Designing a minibinder against a thiamine-binding protein domain

A loop methionine, lying beside a row of strands, marks this site on a thiamine-binding protein domain-containing protein. The binder is a 63-residue minibinder that meets it with two helices. All structures and binding effects here come from computation, not experiment.

Target sequence: MTVIALLSVAPVIEGSMSGEVAKAVDALEDYDVEYETNPMGTVIEAESTDELFAAAQAAHEAVDADRVSTVLKIDDKRTRDESAAEKVDAVEDHLGRPARNSGDADDEDAE

Starting binder sequence: SSLAEQQIRNALSNFRAGLEWLRRRADDDDGDDDDDEERLRIILRMFQDNFADQLIVALSAEQ

Predicted structure:
């Protein structure tokens, strides 16, 4: 299962926030999450919400300010069926053949 | 208020830069992979919601 989130940790201060944001991003390194920072915040991917929430809490707590505004938005896709592949499988079950007209089946090994 | 105006300008600047960041990732996405497109749409919605929230917070700081 993959959880996608946007984490934005913003100290309520005048001037540049980048030093405190860097502390928040650095705190993510201690967790088993993948992340990429952008101007709106940090996009995080995790295998579970447990890991995600722990990482977000650590990032929030890493910021040293009198007031911190934090937004964590989570998209938790819980279905295991990679729907496209399973939909094709269901169509192929009804067809009784591959749902493709390529004569070259060897291409399926290309990644 | 100077603080609220600064926060609004920062939110606008970040949102513009975030959209550009997202555009570059969409341009670098070489595939027609539906999962990558869905992922980018999810992120775009997250940016929009975050931007709206930042504006609300800035206006509340006036009080």
């Amino acid at each position: 299962m993959t959880v996608i989130a946007l984490l934005s940790v913003a100290p309520v201060i005048e001037g540049s926030m980048s030093g405190e944001v860097a502390k928040a991003v650095d705190a993510l390194e201690d967790y088993d999450v993948e992340y990429e920072t952008n101007p709106m915040g940090t996009v995080i991917e995790a295998e579970s919400t447990d890991e995600l929430f722990a990482a977000a809490q650590a990032a929030h707590e890493a910021v040293d300010a009198d007031r911190v505004s934090t937004v964590l938005k989570i998209d938790d896709k819980r279905t295991r069926d990679e729907s496209a592949a399973e939909k094709v499988d269901a169509v192929e079950d009804h067809l009784g053949r591959p749902a493709r007209n390529s004569g070259d089946a060897d291409d399926e090994d290309a990644e | 208020s100077s603080l609220a105006e600064q926060q609004i300008r920062n939110a606008l600047s970040n949102f513009r830069a975030g959209l550009e960041w997202l555009r570059r990732r969409a341009d670098d996405d070489d595939g027609d992979d539906d999962d990558d497109e869905e992922r980018l749409r999810i992120i775009l919605r997250m940016f929009q919601d975050n931007f709206a929230d930042q504006l609300i917070v800035a206006l509340s700081a006036e009080q």

Each variant is built on and compared with the template, the best design so far. Edited positions always belong to the binder.

1. What happens with L to D at position 3 and F to A at position 47? In helix 1, L3 grazes target E14; in helix 2, F47 packs against target L6, N38 and the loop methionine, M40. Result: Predicted binding is reduced, and the template stays. No reliable pose emerges. Alanine may leave a hydrophobic patch uncovered, and aspartate may repel E14, but the two effects cannot be separated.

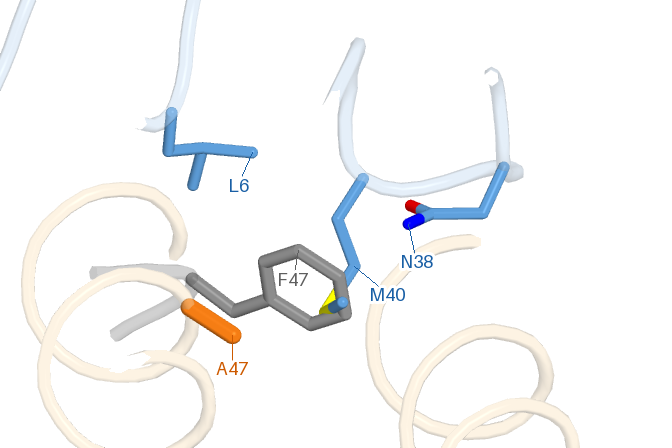
F to A at position 47 near target L6, N38 and M40, with the old side chain gray, the new one orange and target residues blue. Each close-up shows one of several predicted models, with close polar atoms joined by dashes; a bond that most other predictions lack is treated as absent in the text.

2. How does helix 2 respond to R to F at position 39, I to L at position 43 and F to N at position 47? R39 lies against target I4 and forms a salt bridge with E45, I43 touches target V43, and F47 covers L6, N38 and M40. Result: The predicted effect is strongly negative, so the edits are dropped. The binding pose is uncertain. Polar asparagine on a greasy surface is one plausible cause, though either other edit could contribute.

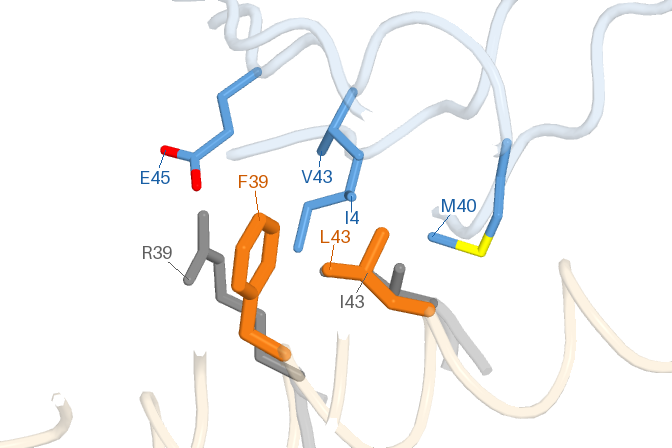
R to F at position 39 and I to L at position 43, with target I4, M40, V43 and E45.

3. What about F to H at position 15? This helix 1 phenylalanine rests on target M40. Result: Predicted binding is essentially unchanged, and F15 stays. Histidine only brushes M40, which suggests that close packing from this position adds little.

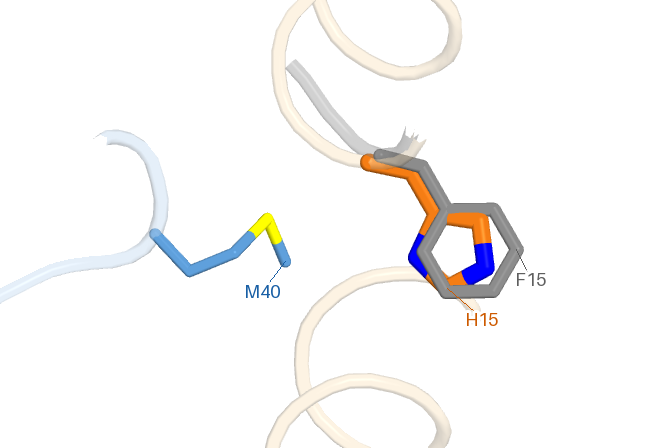
F to H at position 15 beside target M40, with the old binder laid onto the new pose.

4. What follows from R to N at position 39? The helix 2 arginine touches target I4 and pairs with E45. Result: The predicted effect is neutral, leaving the template as it is. Asparagine keeps the I4 contact without the salt bridge. Binder R25 switches from target E36 to E45, while binder W21 gains a hydrogen bond to E36 and packing on V43. This rearrangement may offset the loss.

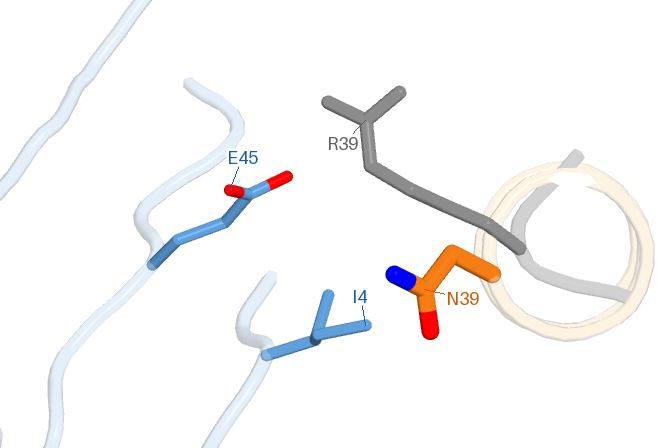
R to N at position 39, with target I4 and E45.

5. What comes of I to R at position 8 with N to V at position 50? I8 in helix 1 has no lasting target contact. N50 in helix 2 lies against target L6 and M40 and hydrogen-bonds to the M40 backbone. Result: Predicted affinity is higher, and this variant becomes the template. R8 also stays clear of the target, while V50 keeps the packing without the hydrogen bond. A nonpolar side chain probably suits L6 and M40 better, although neither edit is tried alone.

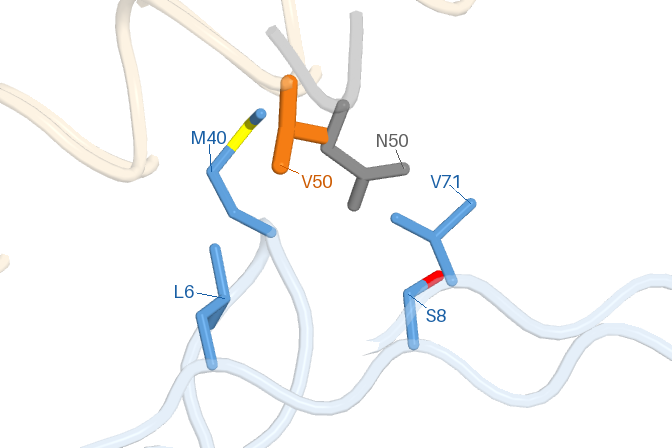
N to V at position 50, with target L6, S8, M40 and V71.

6. How do I to V at position 42 and F to L at position 47 fare? In helix 2, I42 contacts target I4 and D75, and F47 contacts L6, N38 and M40. Result: Predicted affinity is lower, and neither edit is kept. V42 retains only D75 and L47 only M40, although binder W21 adds a hydrogen bond to E36. Thinner packing over the strands may be responsible, but the share of each edit is unknown.

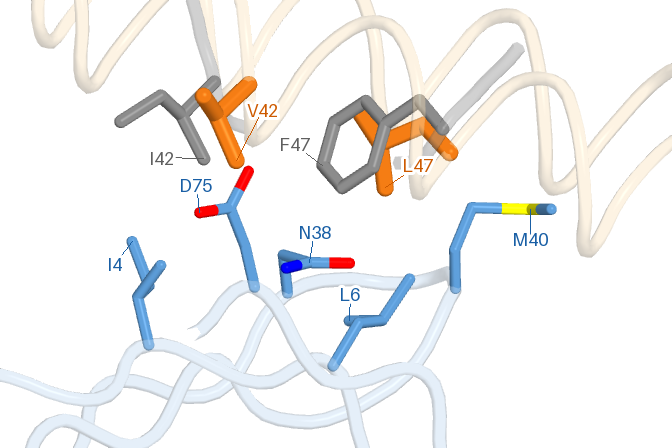
F to L at position 47 and I to V at position 42, with target I4, L6, N38, M40 and D75.

7. What is the effect of Q to H at position 54 and S to E at position 60? Late in helix 2, Q54 skims target M40 and S60 makes no consistent contact. Result: Predicted binding is about the same, so the template stands. H54 skims target S8 instead, and E60 finds no steady partner. Both seem too loosely engaged here to matter much.

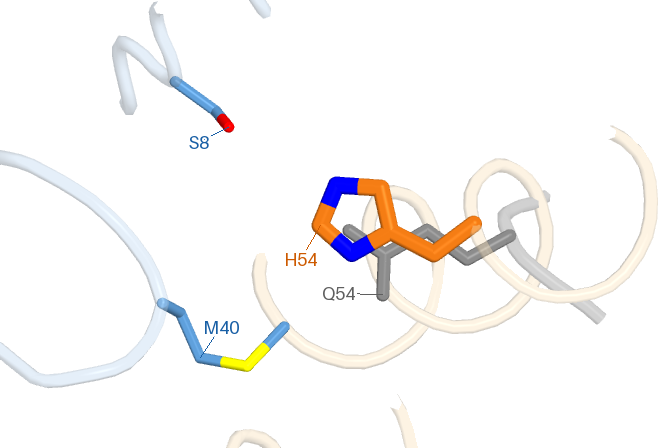
Q to H at position 54, with target S8 and M40.

8. What if A to L at position 17 is paired with F to D at position 47? A17 in helix 1 sits on target P39, and F47 in helix 2 on L6, N38 and M40. Result: Predicted binding is sharply reduced, and the variant is set aside. It has no dependable pose. Burying a charged aspartate against leucine and methionine would be costly, making that edit the likelier cause.

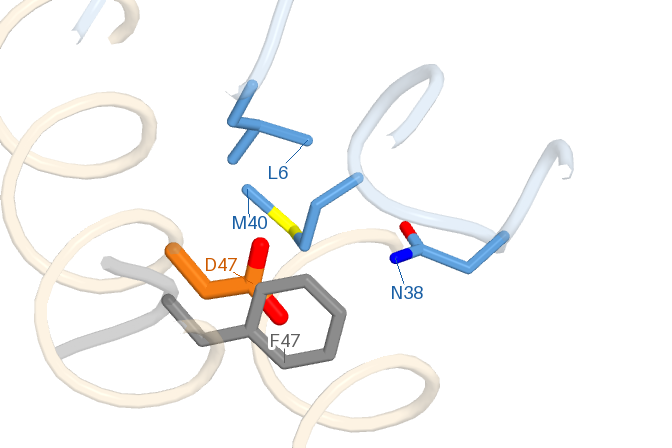
F to D at position 47, with target L6, N38 and M40.

9. And A to L at position 17 with R to Q at position 25? In helix 1, A17 touches target P39 and R25 forms a salt bridge with E36. Result: The predicted effect is positive, and both edits enter the template. L17 packs against P39, while Q25 hardly reaches E36. Leucine may cover the proline ring more fully, though its contribution is not isolated. Its presence here also points to aspartate as the problem in variant 8.

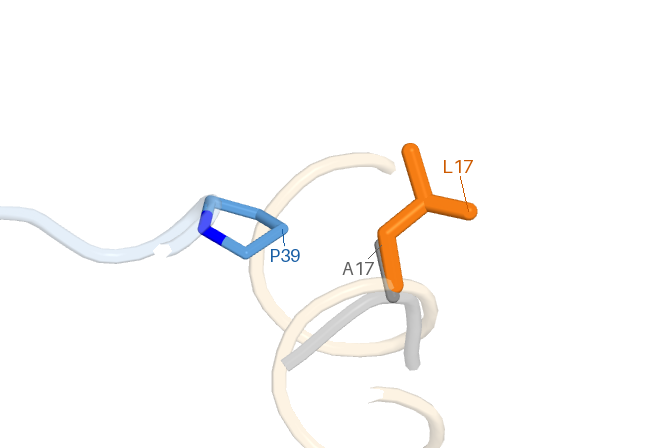
A to L at position 17 beside target P39.

10. Where do N to S at position 14, L to V at position 17 and F to H at position 51 lead? N14 and L17 in helix 1 both lie on target P39, and F51 in helix 2 lightly touches M40. Result: Predicted affinity is much lower, so the template is retained. The model cannot place the binder with confidence. Shortening both side chains at P39 may loosen the fit, but the histidine could also be involved.

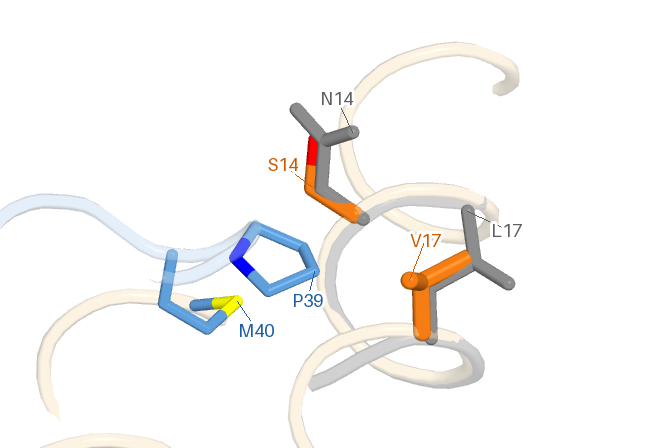
N to S at position 14 and L to V at position 17 near target P39 and M40, with the variant laid onto the earlier design's pose.

11. What do G to W at position 18 and M to V at position 46 do? G18 in helix 1 just reaches target P39 and M40. M46 in helix 2 nestles among the strand residues I4, A5, L6, K73, I74 and D75. Result: The predicted effect is heavily negative, and both edits are discarded. No trustworthy pose is found. Tryptophan may crowd the loop, valine may lack methionine's reach, or both.

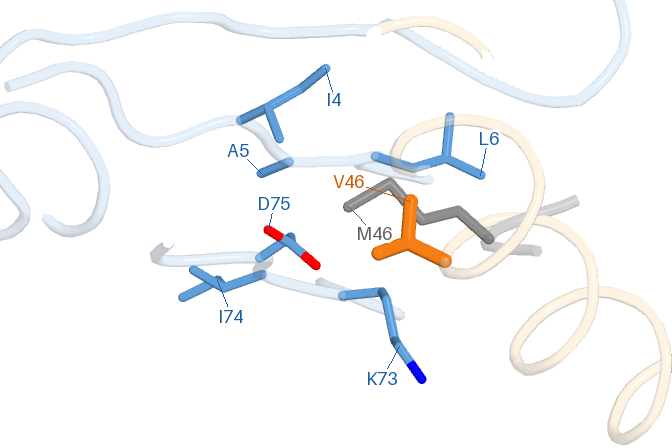
M to V at position 46 among target I4, A5, L6, K73, I74 and D75, with the variant laid onto the earlier design's pose.

12. How about S to R at position 2? At the start of helix 1, S2 has no stable target contact. Result: Predicted affinity is effectively unchanged, and serine remains. Arginine finds no lasting partner either, probably staying in solvent.

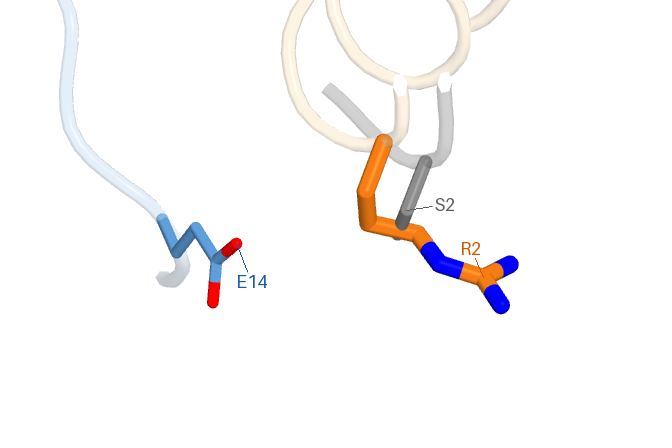
S to R at position 2, with target E14.

13. What happens with L to A at position 3 and M to E at position 46? L3 in helix 1 brushes the target loop at V12, I13 and E14. M46 in helix 2 lies against I4 to L6 and K73 to D75. Result: Predicted binding is greatly reduced, and the template carries on. The pose is unresolved. Glutamate would put a charge on nonpolar surface near acidic D75, a plausible penalty, although losing L3 may matter too.

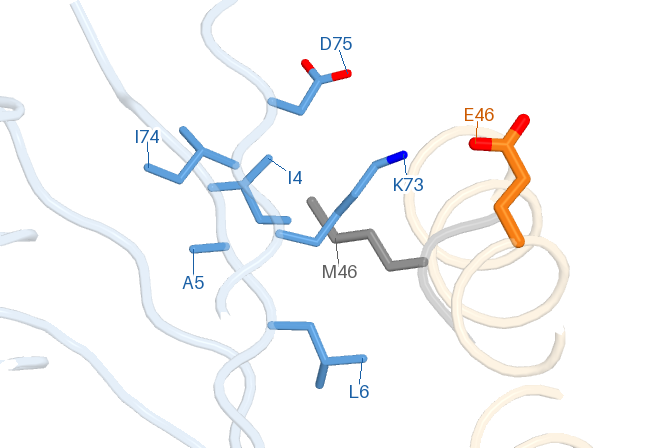
M to E at position 46 among target I4, A5, L6, K73, I74 and D75, with the variant laid onto the earlier design's pose.

14. What comes of Q to S at position 6, Q to K at position 25 and F to I at position 47? In helix 1, Q6 grazes target I13, E14 and G15, and Q25 grazes E36. F47 in helix 2 contacts L6, N38 and M40. Result: Predicted binding is improved, making this the new template. S6 touches the same loop lightly, K25 forms a salt bridge with E36, and I47 packs only on M40. Binder S2 now hydrogen-bonds to target E14, and L3 settles against V12 and I13. Since L47 in variant 6 also keeps only M40, the gain may come from the salt bridge and loop contacts, but no edit can be singled out.

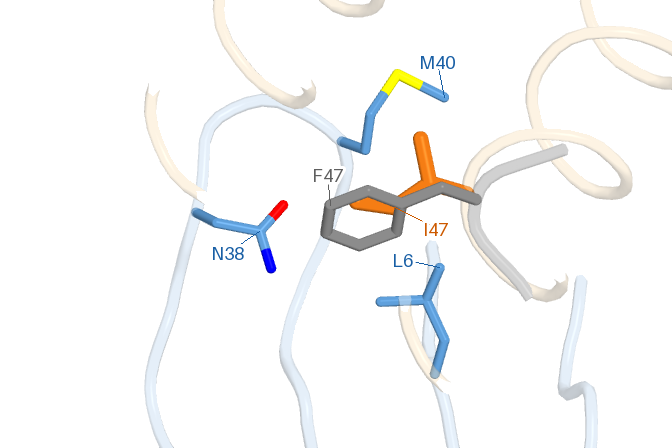
F to I at position 47, with target L6, N38 and M40.

15. What does Q to F at position 7 do? This helix 1 glutamine touches target V12 and hydrogen-bonds to the I13 backbone. Result: Predicted affinity is higher, and F7 joins the template. The ring packs against target A10 and V12, and binder V50 gains contact with target S8. Covering these nonpolar side chains apparently outweighs the lost hydrogen bond.

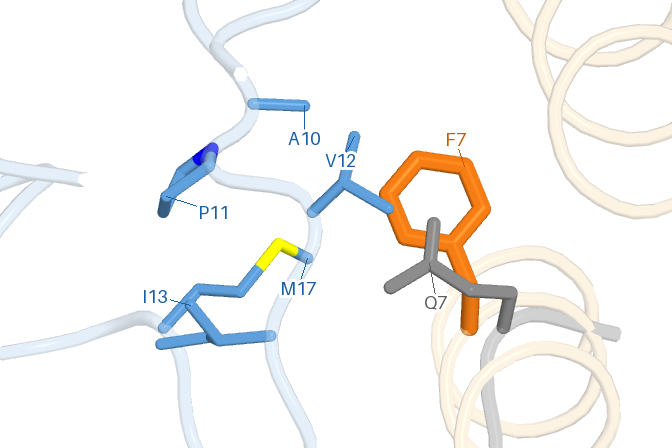
Q to F at position 7, with target A10, P11, V12, I13 and M17.

16. How does S to R at position 2 fare on this template? The helix 1 serine now hydrogen-bonds to target E14. Result: The predicted effect is negligible, and S2 is kept. Despite its opposite charge, arginine only brushes E14, and the hydrogen bond from the binder's L3 backbone to E14 disappears. These bonds at the helix tip seem to add little.

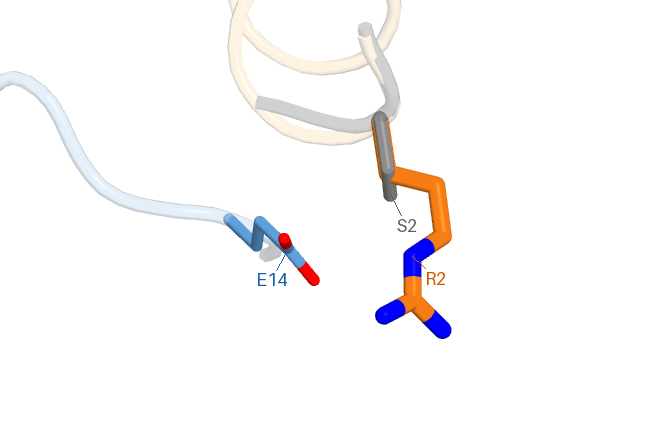
S to R at position 2 beside target E14.

The best design overall is variant 15, with a confidently modelled interface and predicted binding far better than at the start.

Final binder sequence: SSLAESFRRNALSNFRLGLEWLRRKADDDDGDDDDDEERLRIILRMIQDVFADQLIVALSAEQ

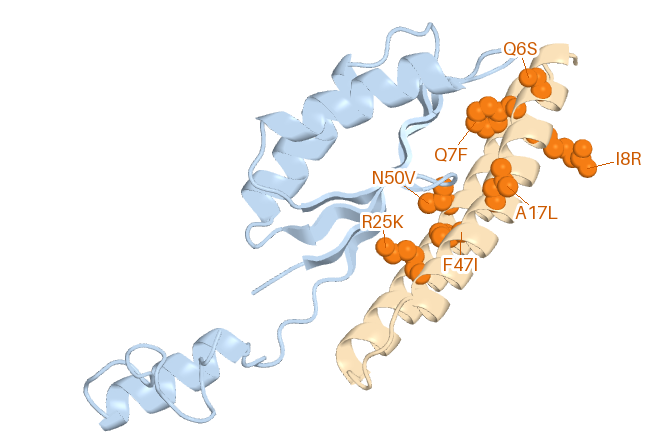
The final complex, with the target pale blue, the binder pale orange and side chains that differ from the start as orange spheres.

What does this target want from a binder? The predictions favor a nonpolar face on helix 2: long, flexible M46 reaching across the strands, I42 and I43 beside it, a sizeable hydrophobic residue at position 47 against target M40, and V50 over target L6 and M40. On helix 1, they favor aromatic F7 against target A10 and V12, L3 along the adjoining loop, and N14, L17 and W21 around target P39. Of the retained edits, only F7 is supported by a variant of its own.

Around this core, the model pairs binder K25, E38, R39 and D49 with target E36, K77, E45 and K73, respectively, though the R39 salt bridge appears dispensable. Positions 2, 15, 54 and 60 tolerate the edits tried. The predictions disfavor variants with a small, polar or acidic residue at position 47, a short or charged one at position 46, tryptophan at position 18, or shorter side chains at both 14 and 17, although each of these comes with other edits.